Mutating a minibinder against a fungal polysaccharide monooxygenase

The target is AA9 family lytic polysaccharide monooxygenase B from Aspergillus fumigatus: HGFVSGIVADGKYYGGYLVNQYPYMSNPPDTIAWSTTATDLGFVDGTGYQSPDIICHRDAKNGKLTATVAAGSQIEFQWTTWPESHHGPLITYLAPCNGDCATVDKTTLKFVKIAAQGLIDGSNPPGVWADDEMIANNNTATVTIPASYAPGNYVLRHEIIALHSAGNLNGAQNYPQCFNIQITGGGSAQGSGTAGTSLYKNTDPGIKFDIYSDLSGGYPIPGPALFNA

The starting design is a 74-residue minibinder: SRRRIRRGMEQFFKDLMEEFEEAQQQPGGDPEEIAQIRENFRSYREKLTPEQRRMLRQIMREQMREGRFRRFFR

Predicted complex (target, then binder):
Amino acid sequence: HGFVSGIVADGKYYGGYLVNQYPYMSNPPDTIAWSTTATDLGFVDGTGYQSPDIICHRDAKNGKLTATVAAGSQIEFQWTTWPESHHGPLITYLAPCNGDCATVDKTTLKFVKIAAQGLIDGSNPPGVWADDEMIANNNTATVTIPASYAPGNYVLRHEIIALHSAGNLNGAQNYPQCFNIQITGGGSAQGSGTAGTSLYKNTDPGIKFDIYSDLSGGYPIPGPALFNA
Amino acid sequence: SRRRIRRGMEQFFKDLMEEFEEAQQQPGGDPEEIAQIRENFRSYREKLTPEQRRMLRQIMREQMREGRFRRFFR
């Protein structure tokens, strides 16, 4: 269980949606992060992959603010203390808002995978995973916005998929975290997108996947192909 | 190898118990999450050979010296 408490984008800190605090406040701060009702600090599982809840978490509402970031710059995602048992990939997407991200209908978003890391070392099950390295880096993951990416308004979707129960159907745990950004500079590349409700199936080989067995065959990272500019 | 299989089982049980403890620390606990954790254990055990099930029972006894795991098996 956990969530992104904040990000650093283009050298500036932006607070996340503090789901353990903000739902209980009468006047919570506006953030770049999308809100959620996931007060258990939990996840969306495979029963929800065709539901809007997979897009930006349970009952998500748009962030009201937007962070400005340069194409080619690095974004730092600061997670709450991540449990050591929650081994899995980190996957990051961009979806153009085609207008103001604060008012976009999340079901119209088309996500392009811009970064993904999964199984790093499978020699000793359950293996060393992208989120194990994140834990060792002070619960922090970093992603670079492609330098060629087209400027504009985007939802940045950063996600852990915890696989410690993923040997069973619907046992994988998705932790999608969404942020409004405006990419500046860059080029004309943008890629073809996928609807959030079409990113995953609960039977995908990287979703129903037993990390406590032989890992010598590698790990097929879920979702569409990585953006290649 | 037999050593790699045993290490994997030890880590599975450790991870399962960490998730169970995490689920119990939430206000009111989530009965659906706890039920899923128990089902994950049952399903994992069903995939094991009889020899591997004996290894798992031995690992469980070694790790259950802490009383908090008793609630998982009630």

The site consists mostly of loops. On the binder's first helix, Phe12 rests against target Tyr212, Asp15 hydrogen-bonds to target His87 and Tyr212, and Glu19 to target His164, Ser165 and Gln173. The second helix makes polar contacts around target Asn168. All structures and outcomes here are computed, not measured, and real binding may differ.

1. Should F12L, E19T, E22Q and D30K together be considered a gain-of-binding mutant? Result: No, it is predicted to lose much of its binding. No reliable pose emerges. Shortening binder Phe12 and Glu19 plausibly sacrifices packing against target Tyr212 and hydrogen bonds around His164, but the mutations cannot be judged separately.

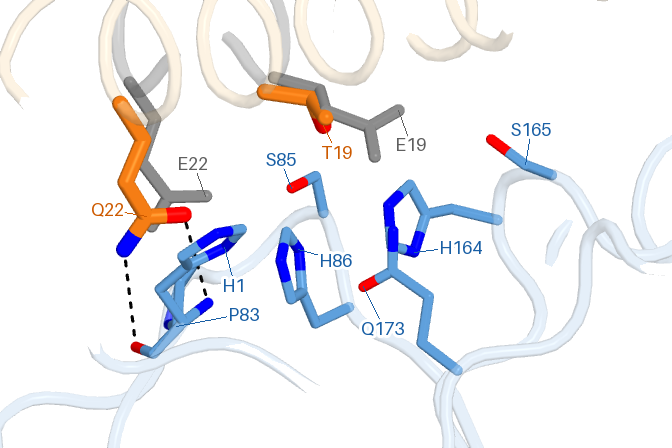
E19T and E22Q are shown with old side chains in gray, new ones in orange, and target residues, including His86, His164 and Ser165, in blue. Each close-up shows one of several predicted models, with close polar atoms joined by dashes; the text goes by what most predictions agree on, which may be fewer bonds.

2. Is the mutant with D15L, E18T, E19Y and N40H a stronger binder than the starting design? Result: No, it is predicted to be far weaker. Each replaced residue hydrogen-bonds to the target in the starting design, so disrupting that polar network may explain why the mutant cannot be placed with confidence.

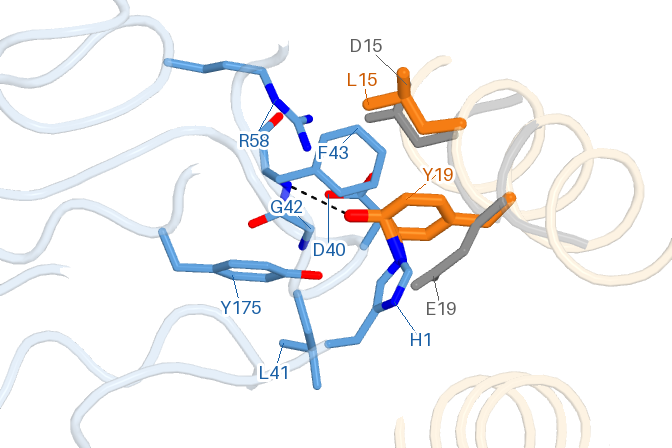
E19Y and D15L appear near target His1, Asp40 and Phe43, with the earlier binder overlaid on the mutant's pose.

3. Does F69Y damage binding to the target? Result: It doesn't; predicted binding is about the same. Neither ring at this binder loop position keeps in contact with the target. Elsewhere, binder Lys14 gains a salt bridge to target Glu84, while binder Asn40 loses its hydrogen bond to target Ser165. The starting design stays.

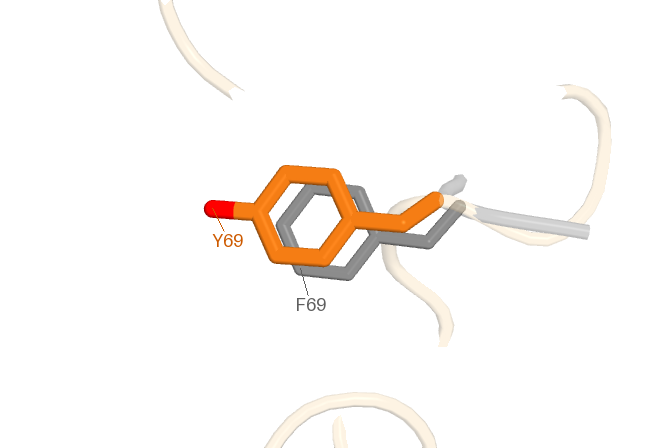
F69Y is shown with no target residue close enough to draw.

4. Should E19N, N40F, S43Q and Y44F together count as a gain of binding? Result: No, predicted binding falls. The original Glu19, Asn40 and Ser43 hydrogen-bond along the target stretch from His164 to Gln173. Phenylalanine's side chain cannot make such bonds, which may contribute, though the pose is too uncertain to tell.

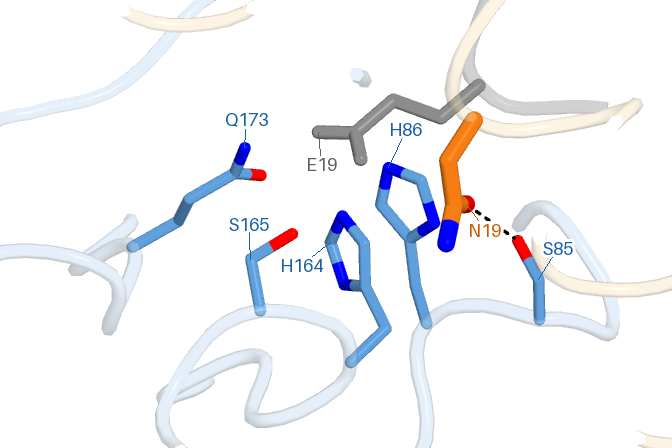
E19N is shown with target His164, Ser165 and Gln173.

5. Is the E19D and R68G mutant a stronger binder than the best design so far? Result: Yes, it is predicted to be far stronger. The shorter binder Asp19 keeps its hold on target His164 but gives up Ser165 and Gln173, while binder Tyr44 settles against target Tyr212. Binder loop position 68 has no lasting target contact before or after. These contacts do not readily explain so large a gain, and neither mutation is isolated. Both are carried forward.

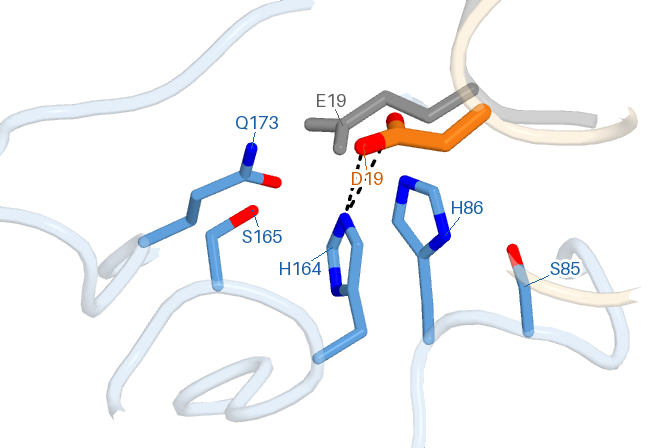
E19D is shown with target His86, His164 and Ser165.

6. Does D19R harm binding? Result: It doesn't; predicted binding improves. Binder Arg19 still lies against target His164, now also touches Ser85, and hydrogen-bonds to Ser165 instead of His164. Its long, polar-tipped side chain seems to span these loops better than aspartate does. D19R is kept.

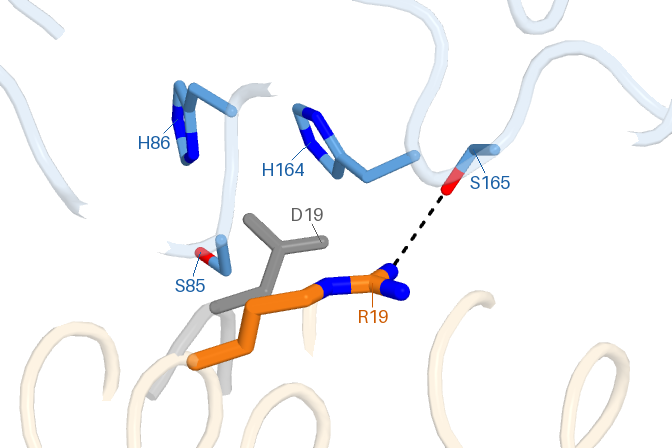
D19R is shown with target Ser85, His86, His164 and Ser165.

7. Do G8V, F12S, D15N and E22M make a gain-of-binding mutant? Result: No, a large loss is predicted. There is no dependable pose to inspect. On the first helix, serine removes the ring that meets target Tyr212, and asparagine removes the charge beside target His87; either could matter.

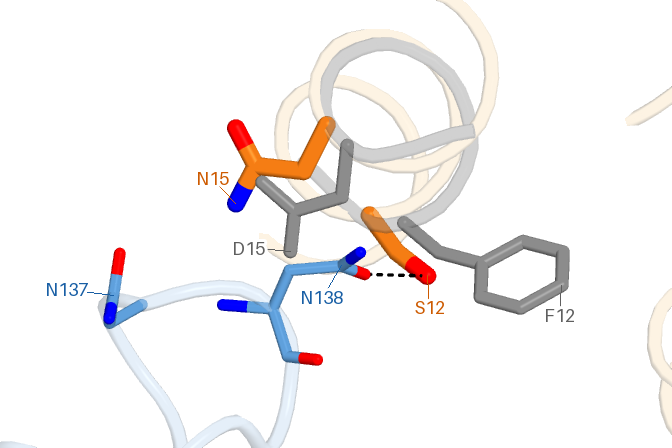
D15N and F12S appear near target Asn137 and Asn138, with the earlier binder overlaid on the mutant's pose.

8. Does the R19E and Q36R mutant bind more strongly than the best design so far? Result: No, the two are predicted to be about equivalent. Binder Glu19 exchanges contacts with target Ser85 and Ser165 for packing against His86 and a hydrogen bond to His164. On the second helix, Arg36 hydrogen-bonds to target Ser165, which Gln36 only leans against. The mutations may offset each other, and neither is kept.

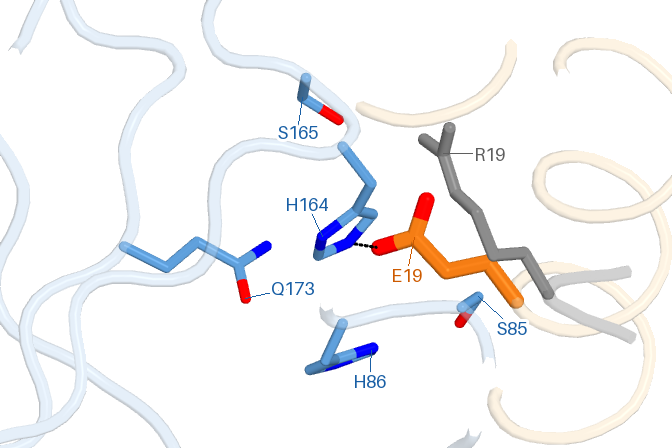
R19E is shown with target His86, His164 and Ser165.

9. Do R4Q and E22F damage binding? Result: They do; predicted binding suffers badly. Beforehand, binder Arg4 rests on target Asn124, and binder Glu22 only grazes target Pro83 and His86. A bulky ring may fit poorly there, but without a trustworthy pose the cause stays open.

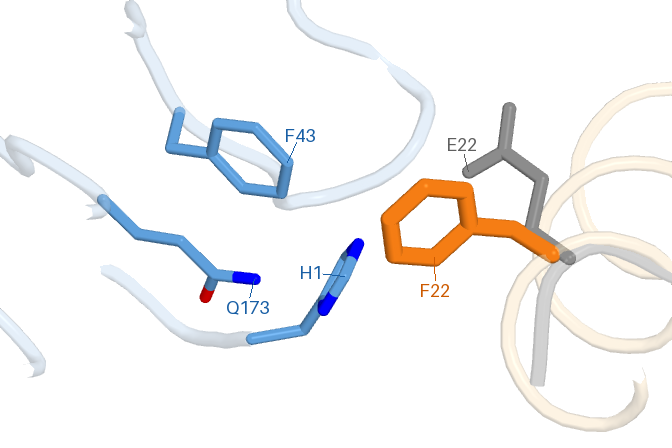
E22F appears near target His1, Phe43 and Gln173, with the earlier binder overlaid on the mutant's pose.

10. Should E39H with K47Y be considered a gain-of-binding mutant? Result: No, it is expected to bind far more weakly. On the second helix, Glu39 hardly reaches target Asn168, whereas Lys47 forms a salt bridge with target Asp210. Tyrosine cannot replace that charge pairing, a possible cause that the uncertain pose cannot confirm.

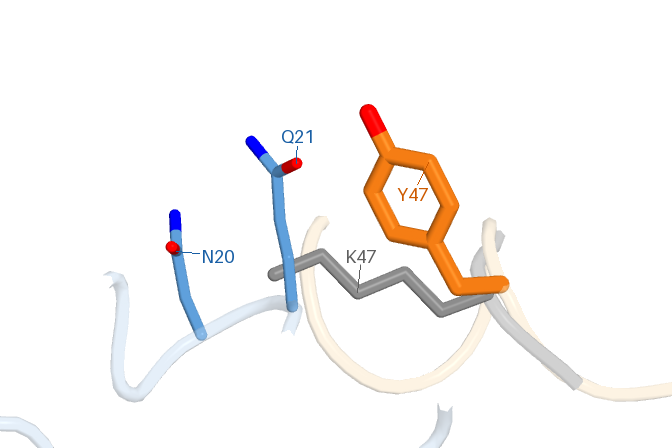
K47Y appears near target Asn20 and Gln21, with the earlier binder overlaid on the mutant's pose.

11. Is the G8I mutant a stronger binder than the best design so far? Result: No, it is predicted to be weaker. Binder Gly8 just brushes target Pro125, while Ile8 presses against Pro125 and Tyr212. However, binder Tyr44 loses contact with target Tyr212, and binder Asn40 loses its hydrogen bond to target Ser165. The added packing may cost more elsewhere than it brings.

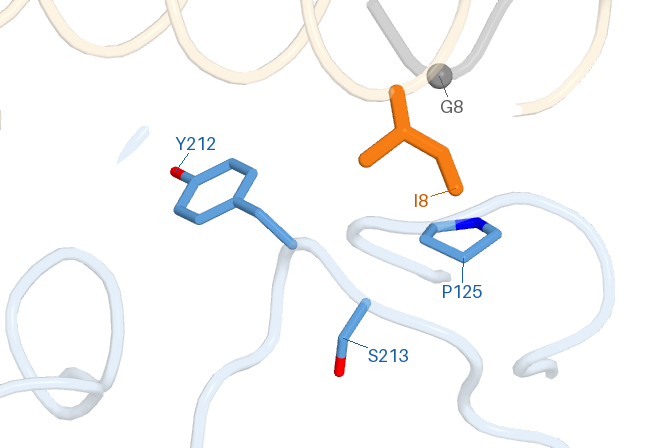
G8I is shown with target Pro125, Tyr212 and Ser213.

12. Do G8I, D30N, Q36R and F72P together damage binding? Result: They don't; predicted binding improves. The pose shifts, and binder Ile8 meets target Asn124. Where binder Gln36 touches target Ser165, Arg36 hydrogen-bonds to Asn168 and the Gly167 backbone and forms a salt bridge with Asp210, despite the target's positive Lys208 nearby. Binder Arg4 also pairs with target Asp121, and binder Phe12 reaches target Pro125 and Pro126. Binder loop positions 30 and 72 still lack steady contacts. Arg36 looks important, but credit belongs to the combination, and all four mutations are carried forward.

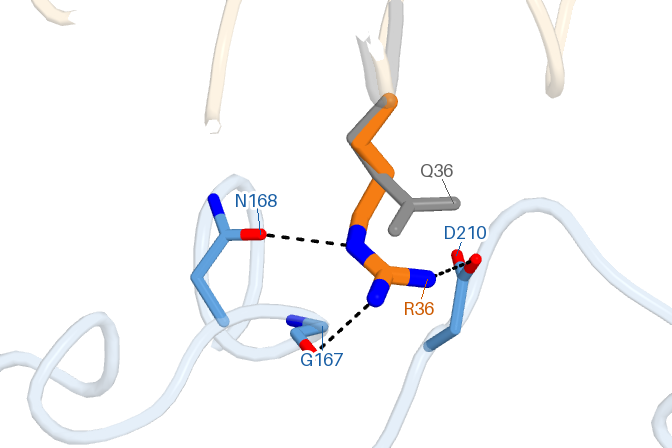
Q36R appears near target Gly167, Asn168 and Asp210, with the earlier binder overlaid on the mutant's pose.

13. Should D15A, R19H, E32L and R36L together count as a gain of binding? Result: No, a loss is predicted. In a shifted pose, binder Ala15 lacks aspartate's hydrogen bonds to target His87 and Tyr212. Neither leucine holds on to target Asn168, and the Asp210 salt bridge disappears. Binder His19 finds hydrogen bonds to target Ser165 and Gln173, apparently too little to compensate.

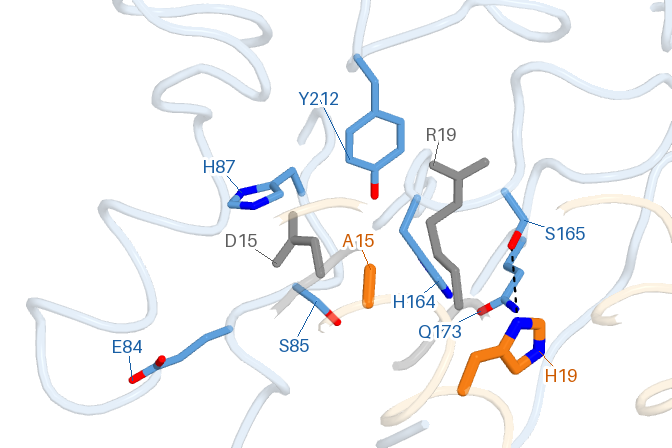
D15A and R19H are shown with target His87, His164 and Tyr212.

14. Is the D15H and R36L mutant stronger than the best design so far? Result: No, its modelled binding is far weaker. The binder sits differently. Its His15 keeps a hydrogen bond to target Tyr212 but not His87, and its Leu36 merely rests on target Ser165, unable to pair with Asp210. Losing these polar links probably contributes.

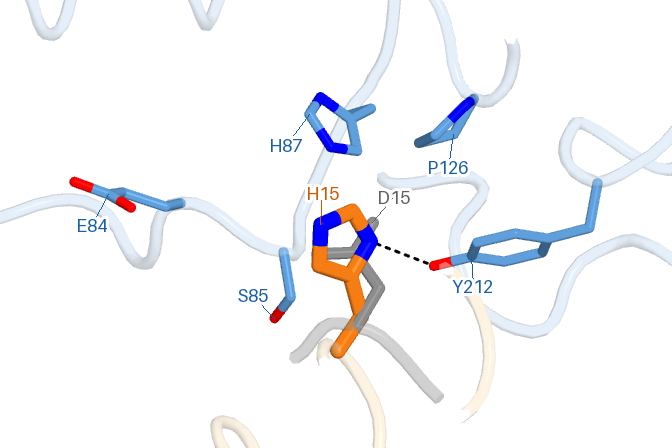
D15H is shown with target Ser85, His87, Pro126 and Tyr212.

15. Do I8Y, D15T, L16M and R36T harm binding? Result: They do; predicted binding drops sharply. Binder Tyr8 and Met16 preserve packing against target Asn124 and Tyr212, respectively. Binder Thr15, however, loses the hydrogen bonds to target His87 and Tyr212, and binder Thr36 retains only target Asn168. Threonine may be too short, or lack the charge, for either role. Binder Arg4 and Phe12 also lose contacts.

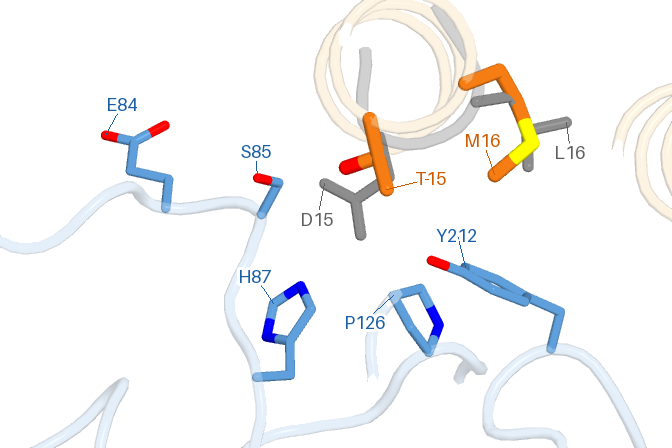
D15T and L16M are shown with target Ser85, His87 and Tyr212.

The best design overall is mutant 12, predicted to bind far better than the start. It carries G8I, E19R, D30N, Q36R, R68G and F72P: SRRRIRRIMEQFFKDLMERFEEAQQQPGGNPEEIARIRENFRSYREKLTPEQRRMLRQIMREQMREGGFRRPFR

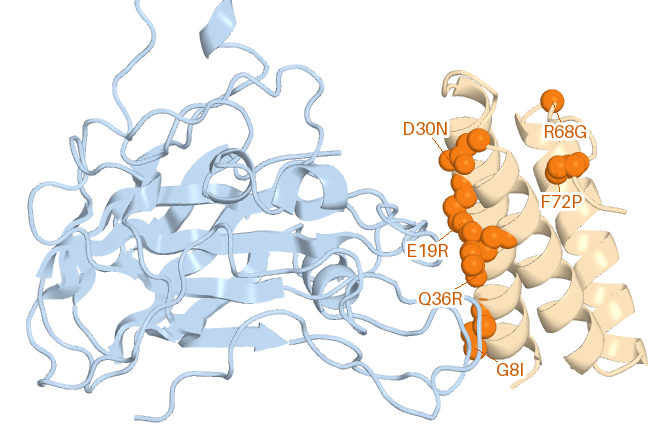
The final complex shows the target in pale blue and the binder in pale orange, with side chains that differ from the start as orange spheres.

What does this target want from a binder? On the first helix, the predictions favor an aromatic Phe12 against target Pro125, Pro126 and Tyr212, and an Asp15 carboxylate bonding to target His87 and Tyr212. Every mutant replacing either fares worse, though always alongside other mutations. Binder position 19 suits a polar side chain that reaches target His164: arginine beats aspartate, while glutamate paired with Q36R does about as well as arginine.

The predictions also favor positive charges facing the target's acids, with binder Arg4 at target Asp121 and binder Arg36 at target Asp210. Around these, binder Lys14 pairs with target Glu84, binder Leu16 adds nonpolar contact with target Tyr212, and binder Glu18, Glu33 and Asn40 supply hydrogen bonds.

They argue against combinations that trade charged, hydrogen-bonding side chains for nonpolar or short neutral ones, and against adding bulk simply to add contact: binder Ile8 lowers predicted binding alone and is retained only with accompanying mutations in a shifted pose.